# Design review: a minibinder against a Vibrio methyl-accepting chemotaxis protein

The starting design is a 67-residue minibinder that lays two helices, and the loop between them, along a helical face of a Vibrio methyl-accepting chemotaxis protein. All structures and binding changes described here are a computational model's predictions, and none is an observation.

Target sequence: MVKRFASHASEASTSANSASEEAANGEAQVQSTIVAVRELTAEVRNASLVVQQLDQNTQNAGSILDAISAIAEQTNLLALNAAIEAARAGEQGRGFAVVADEVRTLASRTQSSSQEIQSVLHELQEQTKTAANIISESAFGAEECVKKSLVAEQS

Starting binder: FSEIIKGLIKVIKKLIKKLKNGPPDLAKMVRRLIKALKKLLKEIGGDGEVEEDMEEIEEEIAEAENN

Predicted structure:
Amino acid sequence: MVKRFASHASEASTSANSASEEAANGEAQVQSTIVAVRELTAEVRNASLVVQQLDQNTQNAGSILDAISAIAEQTNLLALNAAIEAARAGEQGRGFAVVADEVRTLASRTQSSSQEIQSVLHELQEQTKTAANIISESAFGAEECVKKSLVAEQS
Amino acid sequence: FSEIIKGLIKVIKKLIKKLKNGPPDLAKMVRRLIKALKKLLKEIGGDGEVEEDMEEIEEEIAEAENN
């Protein structure tokens, strides 16, 4: 009778010590998780800064290409008018007509090249937006992980 | 774009290093981010300019997954 009570008391003490060690290990794991989440969050913010710089540079390049395309269109129109006037001059305008037509062709090629580059910049802008959205989702997810970890710690 | 390329490489490598210590759900989100940033790096760098850097990034991803 007395030995069975002493054995139950010893088993209860061992179980209490094991529970205390598991609680301490659980708290350490929660703190390690919080640190890891905050370190990832800092790197997500760095990614956001780089993506913002890329977005700005892409917008600036787009504006420059818009100006180049407008100049090419104006050049094309000027060369067309010059070709018409050269044709009206007959034999006297043959040399000017050749030059005007060459300028028209160059302006048209410049406009086409500008449009091709603008398509590449548009794709880059879309990929930049996708990366920015994933950054926002990751930052929100990191905040939720911290909240869940703090709730677990309070338990 | 040269400074942005350097910035993307640094951020991608740091994200990979911190990823293995993070919670699984957050790690999945950050892997999506790493893939998106790699796509941006390839688009900006074009063929060949960033190939060595991309190979280093793939090696670091493999190391992170093995450890």

The binder's first helix runs along the target from Asn57 back to Glu39, and its loop reaches target Thr33, Val37 and Cys145. The second helix covers target residues from Ala142 back to Glu123, as well as Leu40 and Leu54. Contact is largely hydrophobic, with salt bridges from binder Lys18 to target Glu39 and from binder Arg32 to target Glu137.

Each variant is built on the incumbent, the best design up to that point. Edited residues always belong to the binder.

## 1. Leu40 to Ile

Binder Leu40, in the second helix, rests against target Leu54, Gln127 and Thr128. With Ile in its place, the predicted advantage goes to the variant, which becomes the incumbent.

Ile40 keeps target Leu54 and Gln127 but gives up Thr128. Branching closer to the backbone may suit this spot, although the contacts alone do not explain the gain.

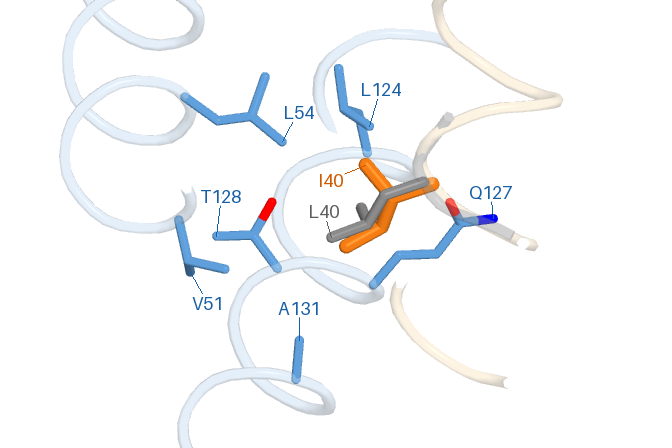
Leu40 to Ile near target Leu54, Gln127 and Thr128, with the old side chain gray, the new one orange and target residues blue. The close-ups each come from a single predicted structure, whose polar contacts are dashed; only those that persist from model to model count as bonds in the text.

## 2. Gly7 to Ser, Leu15 to Val, Ile44 to Met

In the first helix, Gly7 grazes target Val50 and Leu15 lies against target Glu43 and Val44; in the second, Ile44 meets target Leu124. If these edits are introduced, binding is predicted to weaken greatly.

The model finds no reliable placement for the variant. Val's shorter reach or Met's flexibility could loosen the packing, but the three edits cannot be separated.

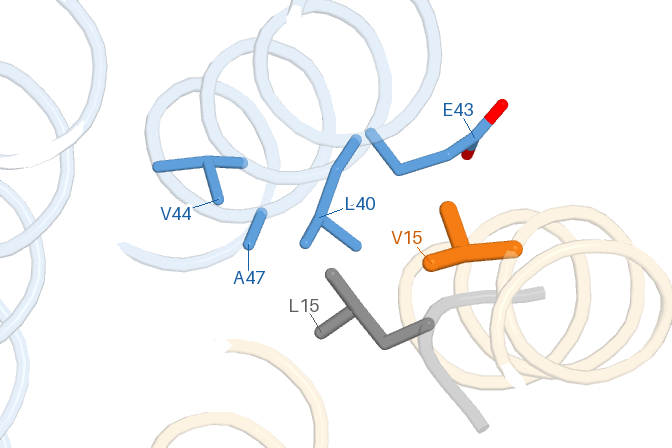
Leu15 to Val, laid onto the incumbent's pose, near target Glu43 and Val44.

## 3. Leu15 to Gln, Leu33 to Phe

Leu15 contacts target Glu43 and Val44, while Leu33, in the second helix, sits against target Val44, Ile134 and Ile135. With both modified, predicted affinity falls sharply.

How this variant docks is uncertain. Gln brings a polar amide toward a hydrophobic patch, and Phe may be too broad for the space beside the target's isoleucines.

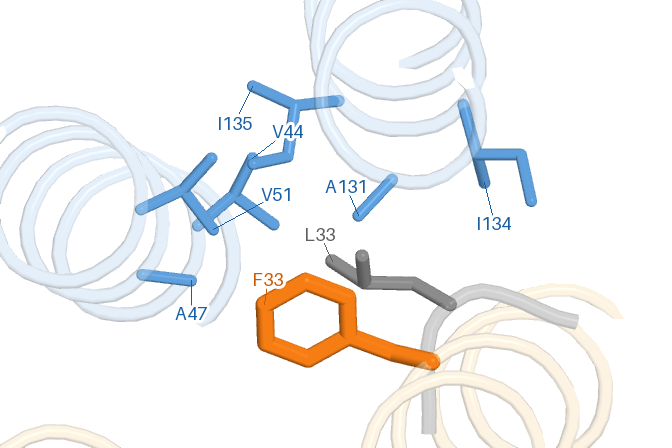
Leu33 to Phe, superimposed on the incumbent's pose, among target Val44, Ile134 and Ile135.

## 4. Arg32 to His, Ile40 to Gln

Arg32 leans on target Ile134 and pairs with Glu137; Ile40 touches target Leu54 and Gln127. If the binder undergoes both edits, its complex is expected to form far less readily.

No trustworthy pose emerges. His is shorter than Arg and mostly uncharged, so it probably cannot keep the salt bridge, and Gln makes a hydrophobic contact polar.

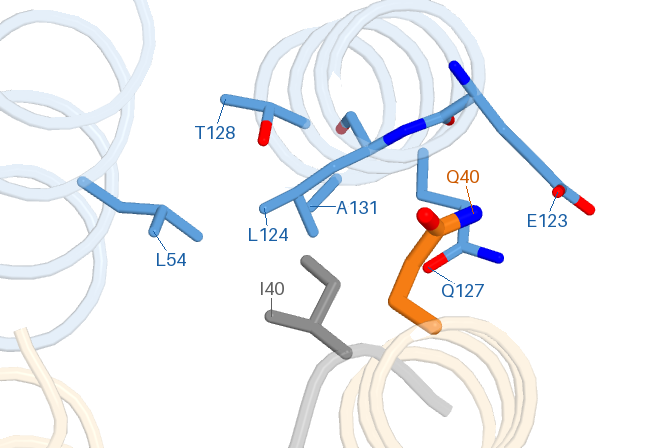
Ile40 to Gln, overlaid on the incumbent's pose, near target Leu54 and Gln127.

## 5. Pro23 to Gln

Pro23, in the loop, contacts target Val37 and Cys145. The Gln variant is predicted to be a much looser binder than the incumbent.

Its position on the target is unresolved. This single edit suggests that proline matters, perhaps because its ring both restrains the loop and offers a compact nonpolar surface.

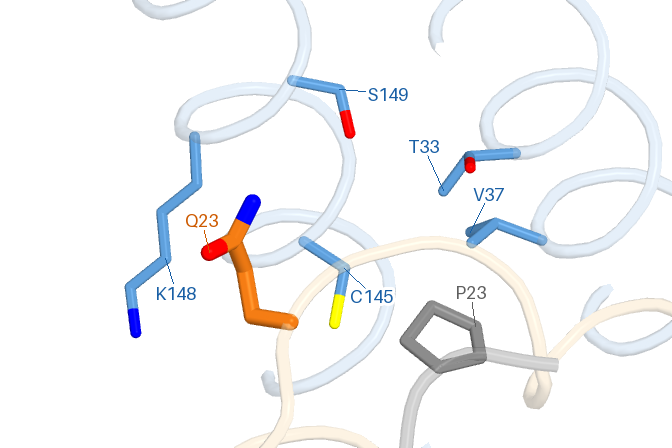
Pro23 to Gln, placed on the incumbent's pose, near target Thr33, Val37 and Cys145.

## 6. Asn21 to Arg, Ile40 to Val, Ile44 to Tyr

Asn21 ends the first helix and brushes target Ala36. Ile40 meets target Leu54 and Gln127, and Ile44 meets target Leu124. Between this variant and the incumbent, the predicted advantage lies heavily with the incumbent.

The model cannot settle on a complex. Val may underfill one site while Tyr crowds its neighbor, and a cost from Arg cannot be excluded.

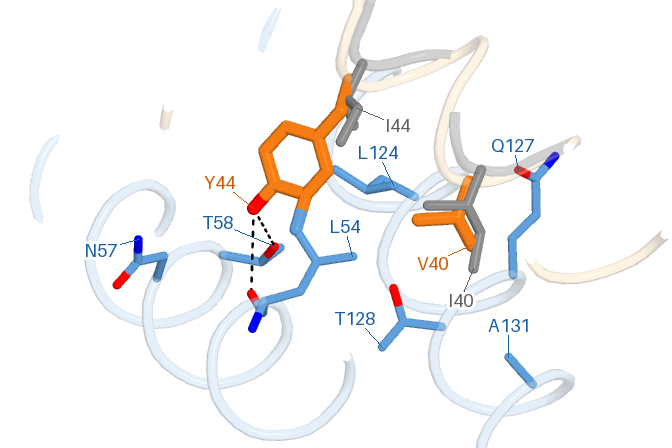
Ile40 to Val and Ile44 to Tyr near target Leu54, Leu124 and Gln127.

## 7. Leu8 to Asp, Val11 to Ile

Along the first helix, Leu8 covers target Val50, and Val11 covers target Asn46 and Ala47. If the pair of edits is introduced, predicted binding becomes much weaker.

There is no dependable pose to inspect. Asp is the likelier culprit, since burying a charge against valine is costly, but the larger Ile is not tested alone.

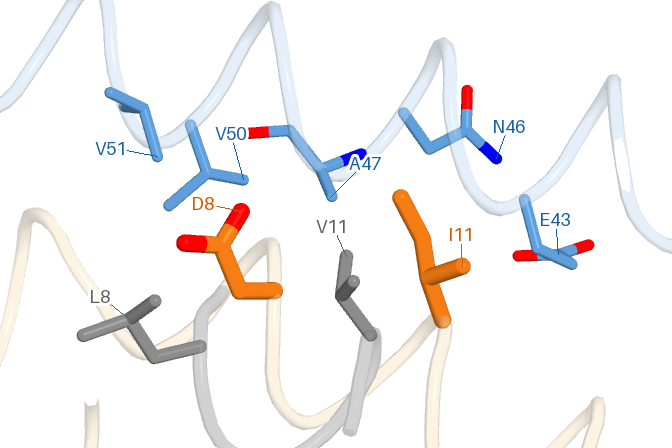
Leu8 to Asp and Val11 to Ile, laid onto the incumbent's pose, near target Asn46, Ala47 and Val50.

## 8. Lys18 to Arg, Met29 to Ala

Lys18 forms a salt bridge with target Glu39 and touches target Leu40. Met29, in the second helix, lies over target Ser138 and Gly141. Through these edits, computed affinity drops steeply.

Arg18 preserves the bridge and the contact with target Leu40, whereas Ala29 only skims target Ile134 and Ser138. Lost packing at position 29 is the more plausible cause.

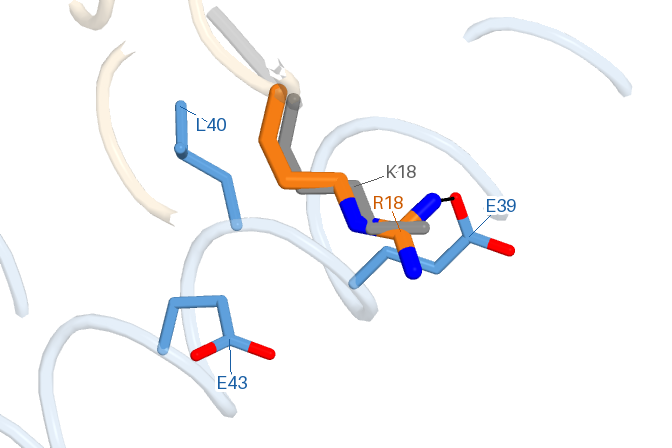
Lys18 to Arg beside target Glu39, Leu40 and Glu43.

## 9. Gly7 to Ala, Gly22 to Leu

Gly7 hardly reaches target Val50, and Gly22, in the loop, makes only glancing contact with target Ala36. With both edits, the complex is expected to form more readily, and the variant becomes the incumbent.

Ala7 now sits against target Val50, and Leu22 spreads over target Ala36, Val37 and Leu40. Neighboring contacts shift too: binder Pro23 trades target Val37 for Thr33, and binder Leu15 loses target Val44. Both edits add nonpolar surface where glycine has none, so either or both may supply the gain.

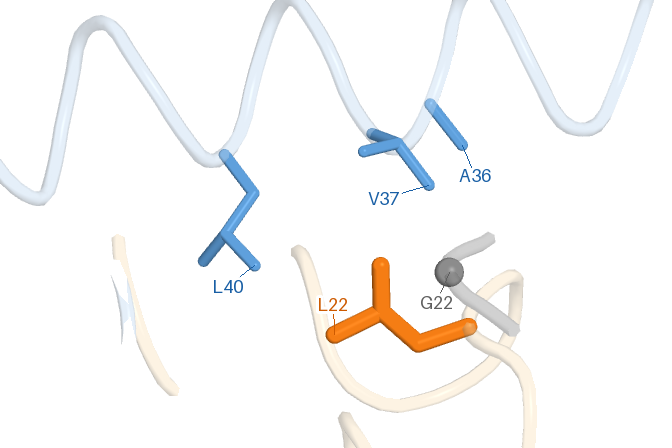
Gly22 to Leu beside target Ala36, Val37 and Leu40.

## 10. Ala7 to Val

Ala7 rests its methyl group on target Val50. By prediction, the Val variant binds more loosely than the incumbent.

Val7 touches the same residue and gains no other partner. Its branched side chain may fit awkwardly, and valine also favors a helix less than alanine does.

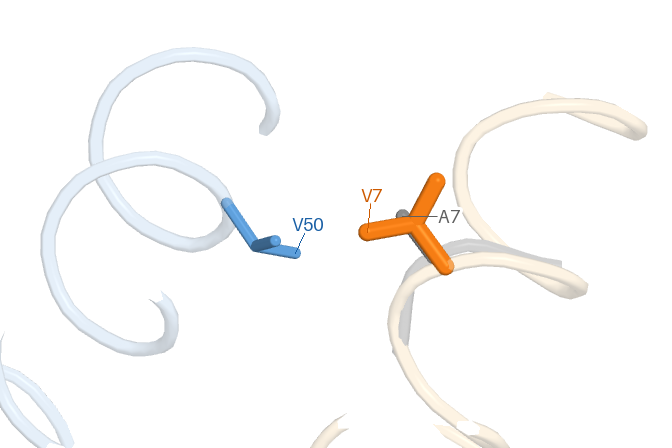
Ala7 to Val beside target Val50.

## 11. Ile4 to Arg, Glu43 to Asp

Ile4, early in the first helix, nestles against target Gln53, Leu54 and Asn57. Binder Glu43 touches target Leu124 and sits near the like charge of target Glu123. The predicted comparison strongly favors the incumbent.

The variant's docking is unreliable. Arg puts a long, charged side chain beside target Leu54, while Asp keeps the negative charge and offers less carbon for packing; either could hurt.

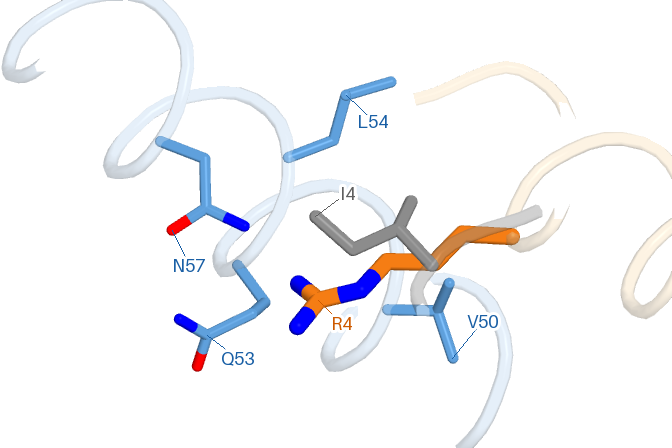
Ile4 to Arg near target Gln53, Leu54 and Asn57.

## 12. Ile4 to Ser, Ile44 to Leu

Ile4 contacts target Gln53, Leu54 and Asn57, and Ile44 contacts target Leu124. If these edits are made, binding is predicted to weaken.

Ser4 only grazes target Leu54 and Asn57, and binder Leu8 loses target Val50. Leu44 keeps target Leu124 and adds Leu54, which apparently does not make up for the thinner packing along the first helix.

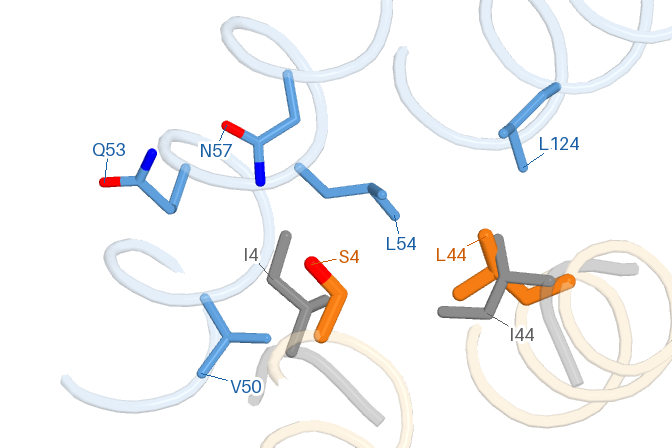
Ile4 to Ser and Ile44 to Leu near target Gln53, Leu54, Asn57 and Leu124.

## 13. Ile40 to Phe

In the current incumbent, Ile40 lies mainly against target Gln127. With Phe there, modelled affinity falls a long way.

The model loses confidence in the pose. Phe is hydrophobic too, so the likely problem is shape: a rigid ring may not fit where Ile and Leu do.

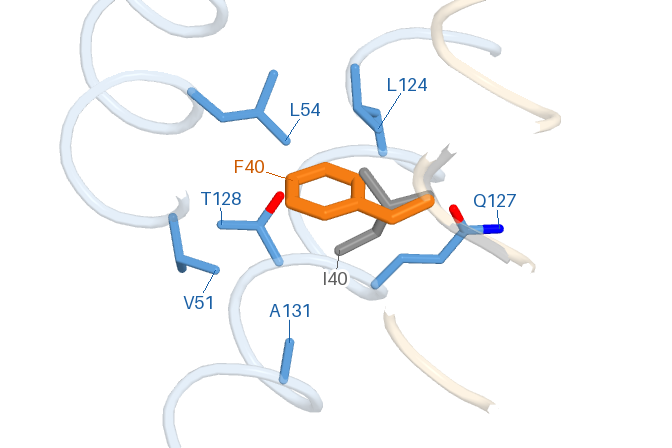
Ile40 to Phe, superimposed on the incumbent's pose, among target Leu54, Leu124 and Gln127.

## 14. Arg32 to Gln, Leu33 to Lys, Leu37 to Lys

Arg32 contacts target Ile134 and Glu137, Leu33 covers target Ile134 and Ile135, and Leu37 lightly touches target Ala47, Val51 and Ala131. If the binder undergoes all three edits, the complex is expected to form much less readily.

No convincing arrangement is found. The variant removes the charge that pairs with target Glu137 and brings lysines to a nonpolar surface, both probably costly.

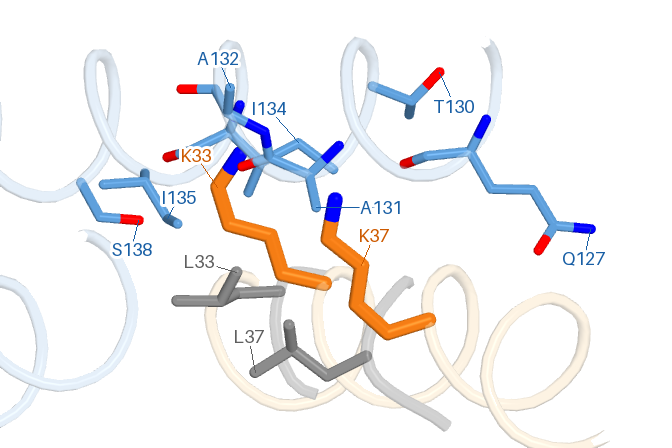
Leu33 to Lys and Leu37 to Lys, overlaid on the incumbent's pose, near target Ala131, Ile134 and Ile135.

## 15. Ile4 to Leu, Val30 to Phe

Ile4 meets target Gln53, Leu54 and Asn57, while Val30, in the second helix, meets target Leu40. The model rates this variant far looser than the incumbent.

Its placement remains in doubt. Phe may crowd target Leu40, which binder Leu22 and Leu26 already contact, though the altered branching at position 4 could also contribute.

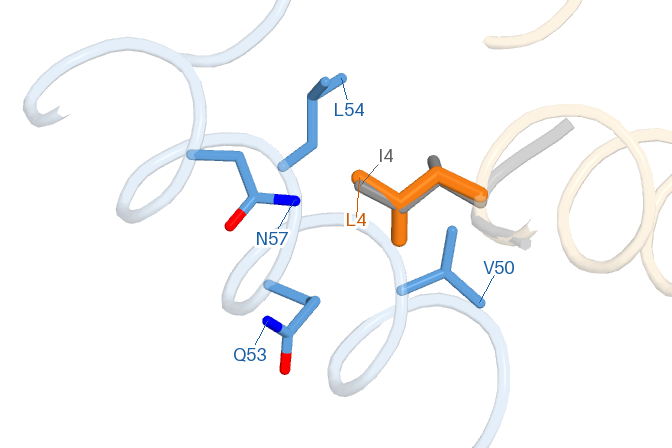
Ile4 to Leu near target Gln53, Leu54 and Asn57.

## 16. Ile4 to Phe, Pro23 to Glu

Ile4 sits against target Gln53, Leu54 and Asn57, and Pro23 against target Thr33 and Cys145. Here the incumbent holds a large predicted advantage.

The model offers no firm pose. Replacing Pro23 is already costly with Gln, so its loss may be sufficient, leaving the effect of Phe4 unknown.

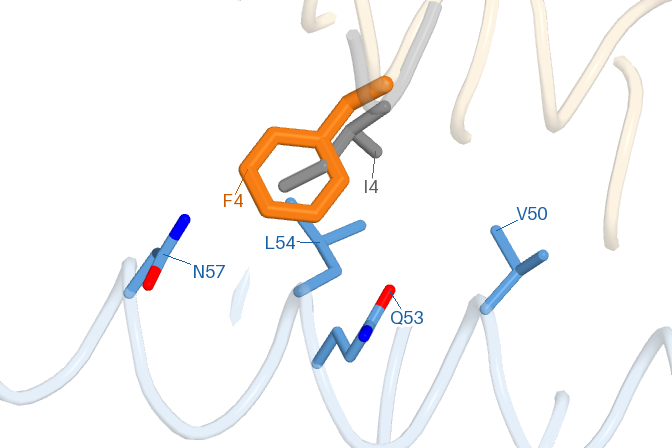
Ile4 to Phe near target Val50, Gln53, Leu54 and Asn57.

## 17. Leu26 to Phe, Glu43 to Gln

Leu26, early in the second helix, fits among target Val37, Leu40, Gly141, Ala142 and Cys145. Binder Glu43 touches target Leu124, close to Glu123. If both edits are introduced, binding is predicted to weaken markedly.

Phe26 gains target Ser138 but loses Cys145, and binder Leu22 slips off target Ala36. Gln43 keeps target Leu124 and removes the like-charge pairing. The ring probably disturbs packing around the loop, outweighing any electrostatic relief.

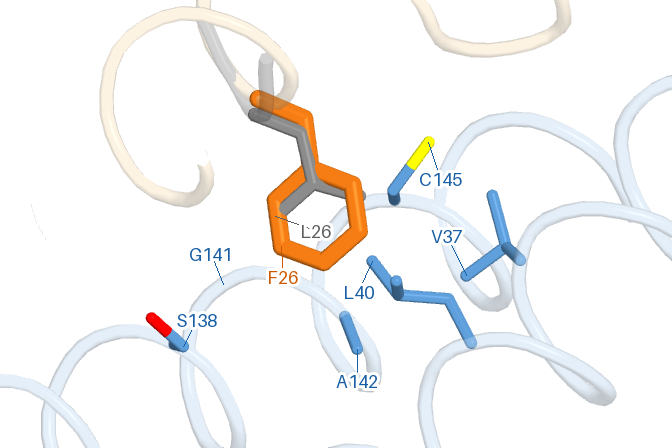
Leu26 to Phe among target Val37, Leu40, Ser138, Ala142 and Cys145.

## 18. Ile40 to Tyr

Ile40 presses against target Gln127. Changing it to Tyr lowers predicted affinity severely.

The binder cannot be positioned with confidence. Together with the Phe variant, this suggests that the site has no room for an aromatic ring, with or without a hydroxyl.

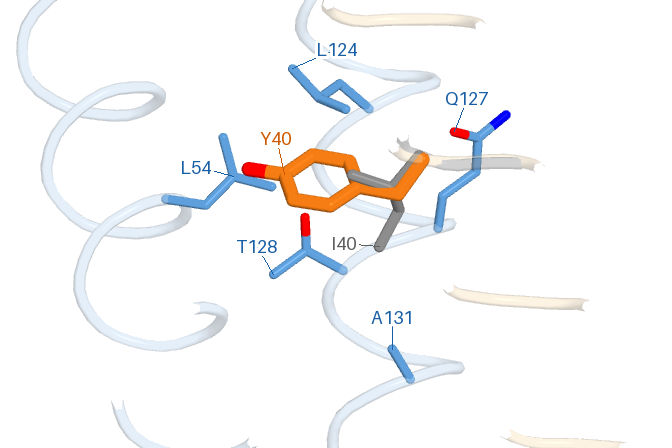
Ile40 to Tyr, placed on the incumbent's pose, near target Leu54, Gln127 and Thr128.

## 19. Lys14 to Ser, Lys18 to Ser, Met29 to Ile

Lys14 and Lys18 both contact target Glu43, and Lys18 also bridges to target Glu39. Met29 now only skims target Ile134, Glu137, Ser138 and Gly141. With these edits, the complex is expected to form more readily, and the variant becomes the incumbent.

Ser14 still meets target Glu43, while Ser18 loses the bridge and just brushes target Leu40 and Glu43. Ile29 settles against target Glu137 and Ser138. Firmer packing there may explain the gain, but no variant isolates it from the serines.

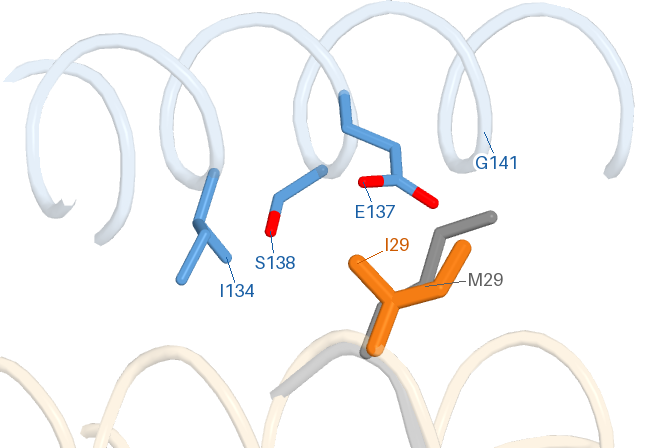
Met29 to Ile near target Ile134, Glu137, Ser138 and Gly141.

## The resulting design

Variant 19 is the best overall, with a confidently modelled interface and far better predicted binding than the start. It carries Gly7 to Ala, Lys14 to Ser, Lys18 to Ser, Gly22 to Leu, Met29 to Ile and Leu40 to Ile.

Final binder: FSEIIKALIKVIKSLIKSLKNLPPDLAKIVRRLIKALKKILKEIGGDGEVEEDMEEIEEEIAEAENN

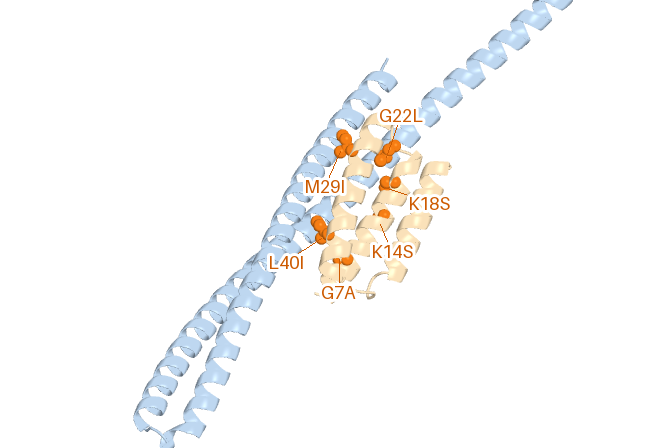
The whole final complex, with the target pale blue, the binder pale orange and side chains that differ from the start as orange spheres.

## What this target wants from a binder

The predictions favor closely fitted aliphatic side chains. On the binder's first helix, that means Ile4 against target Gln53, Leu54 and Asn57, a small Ala7 alongside Leu8 at target Val50, and Val11 at target Asn46 and Ala47. In the loop, they favor Leu22 over target Ala36, Val37 and Leu40, with Pro23 at target Thr33 and Cys145.

On the second helix, binder Leu26 and Val30 cover target Leu40, Ile29 meets target Ser138, Leu33 covers target Ile134 and Ile135, and Ile40 and Ile44 meet target Gln127 and Leu124. Binder Arg32's salt bridge to target Glu137 looks worth keeping, while the bridge to target Glu39 appears dispensable.

The clearest things to avoid, each predicted from a single edit, are aromatic rings at binder position 40, Gln in place of Pro23 and Val in place of Ala7. The predictions also disfavor rings or charges at the other hydrophobic contacts and very small residues at positions 4 and 29, though that evidence comes from combined edits and is less certain.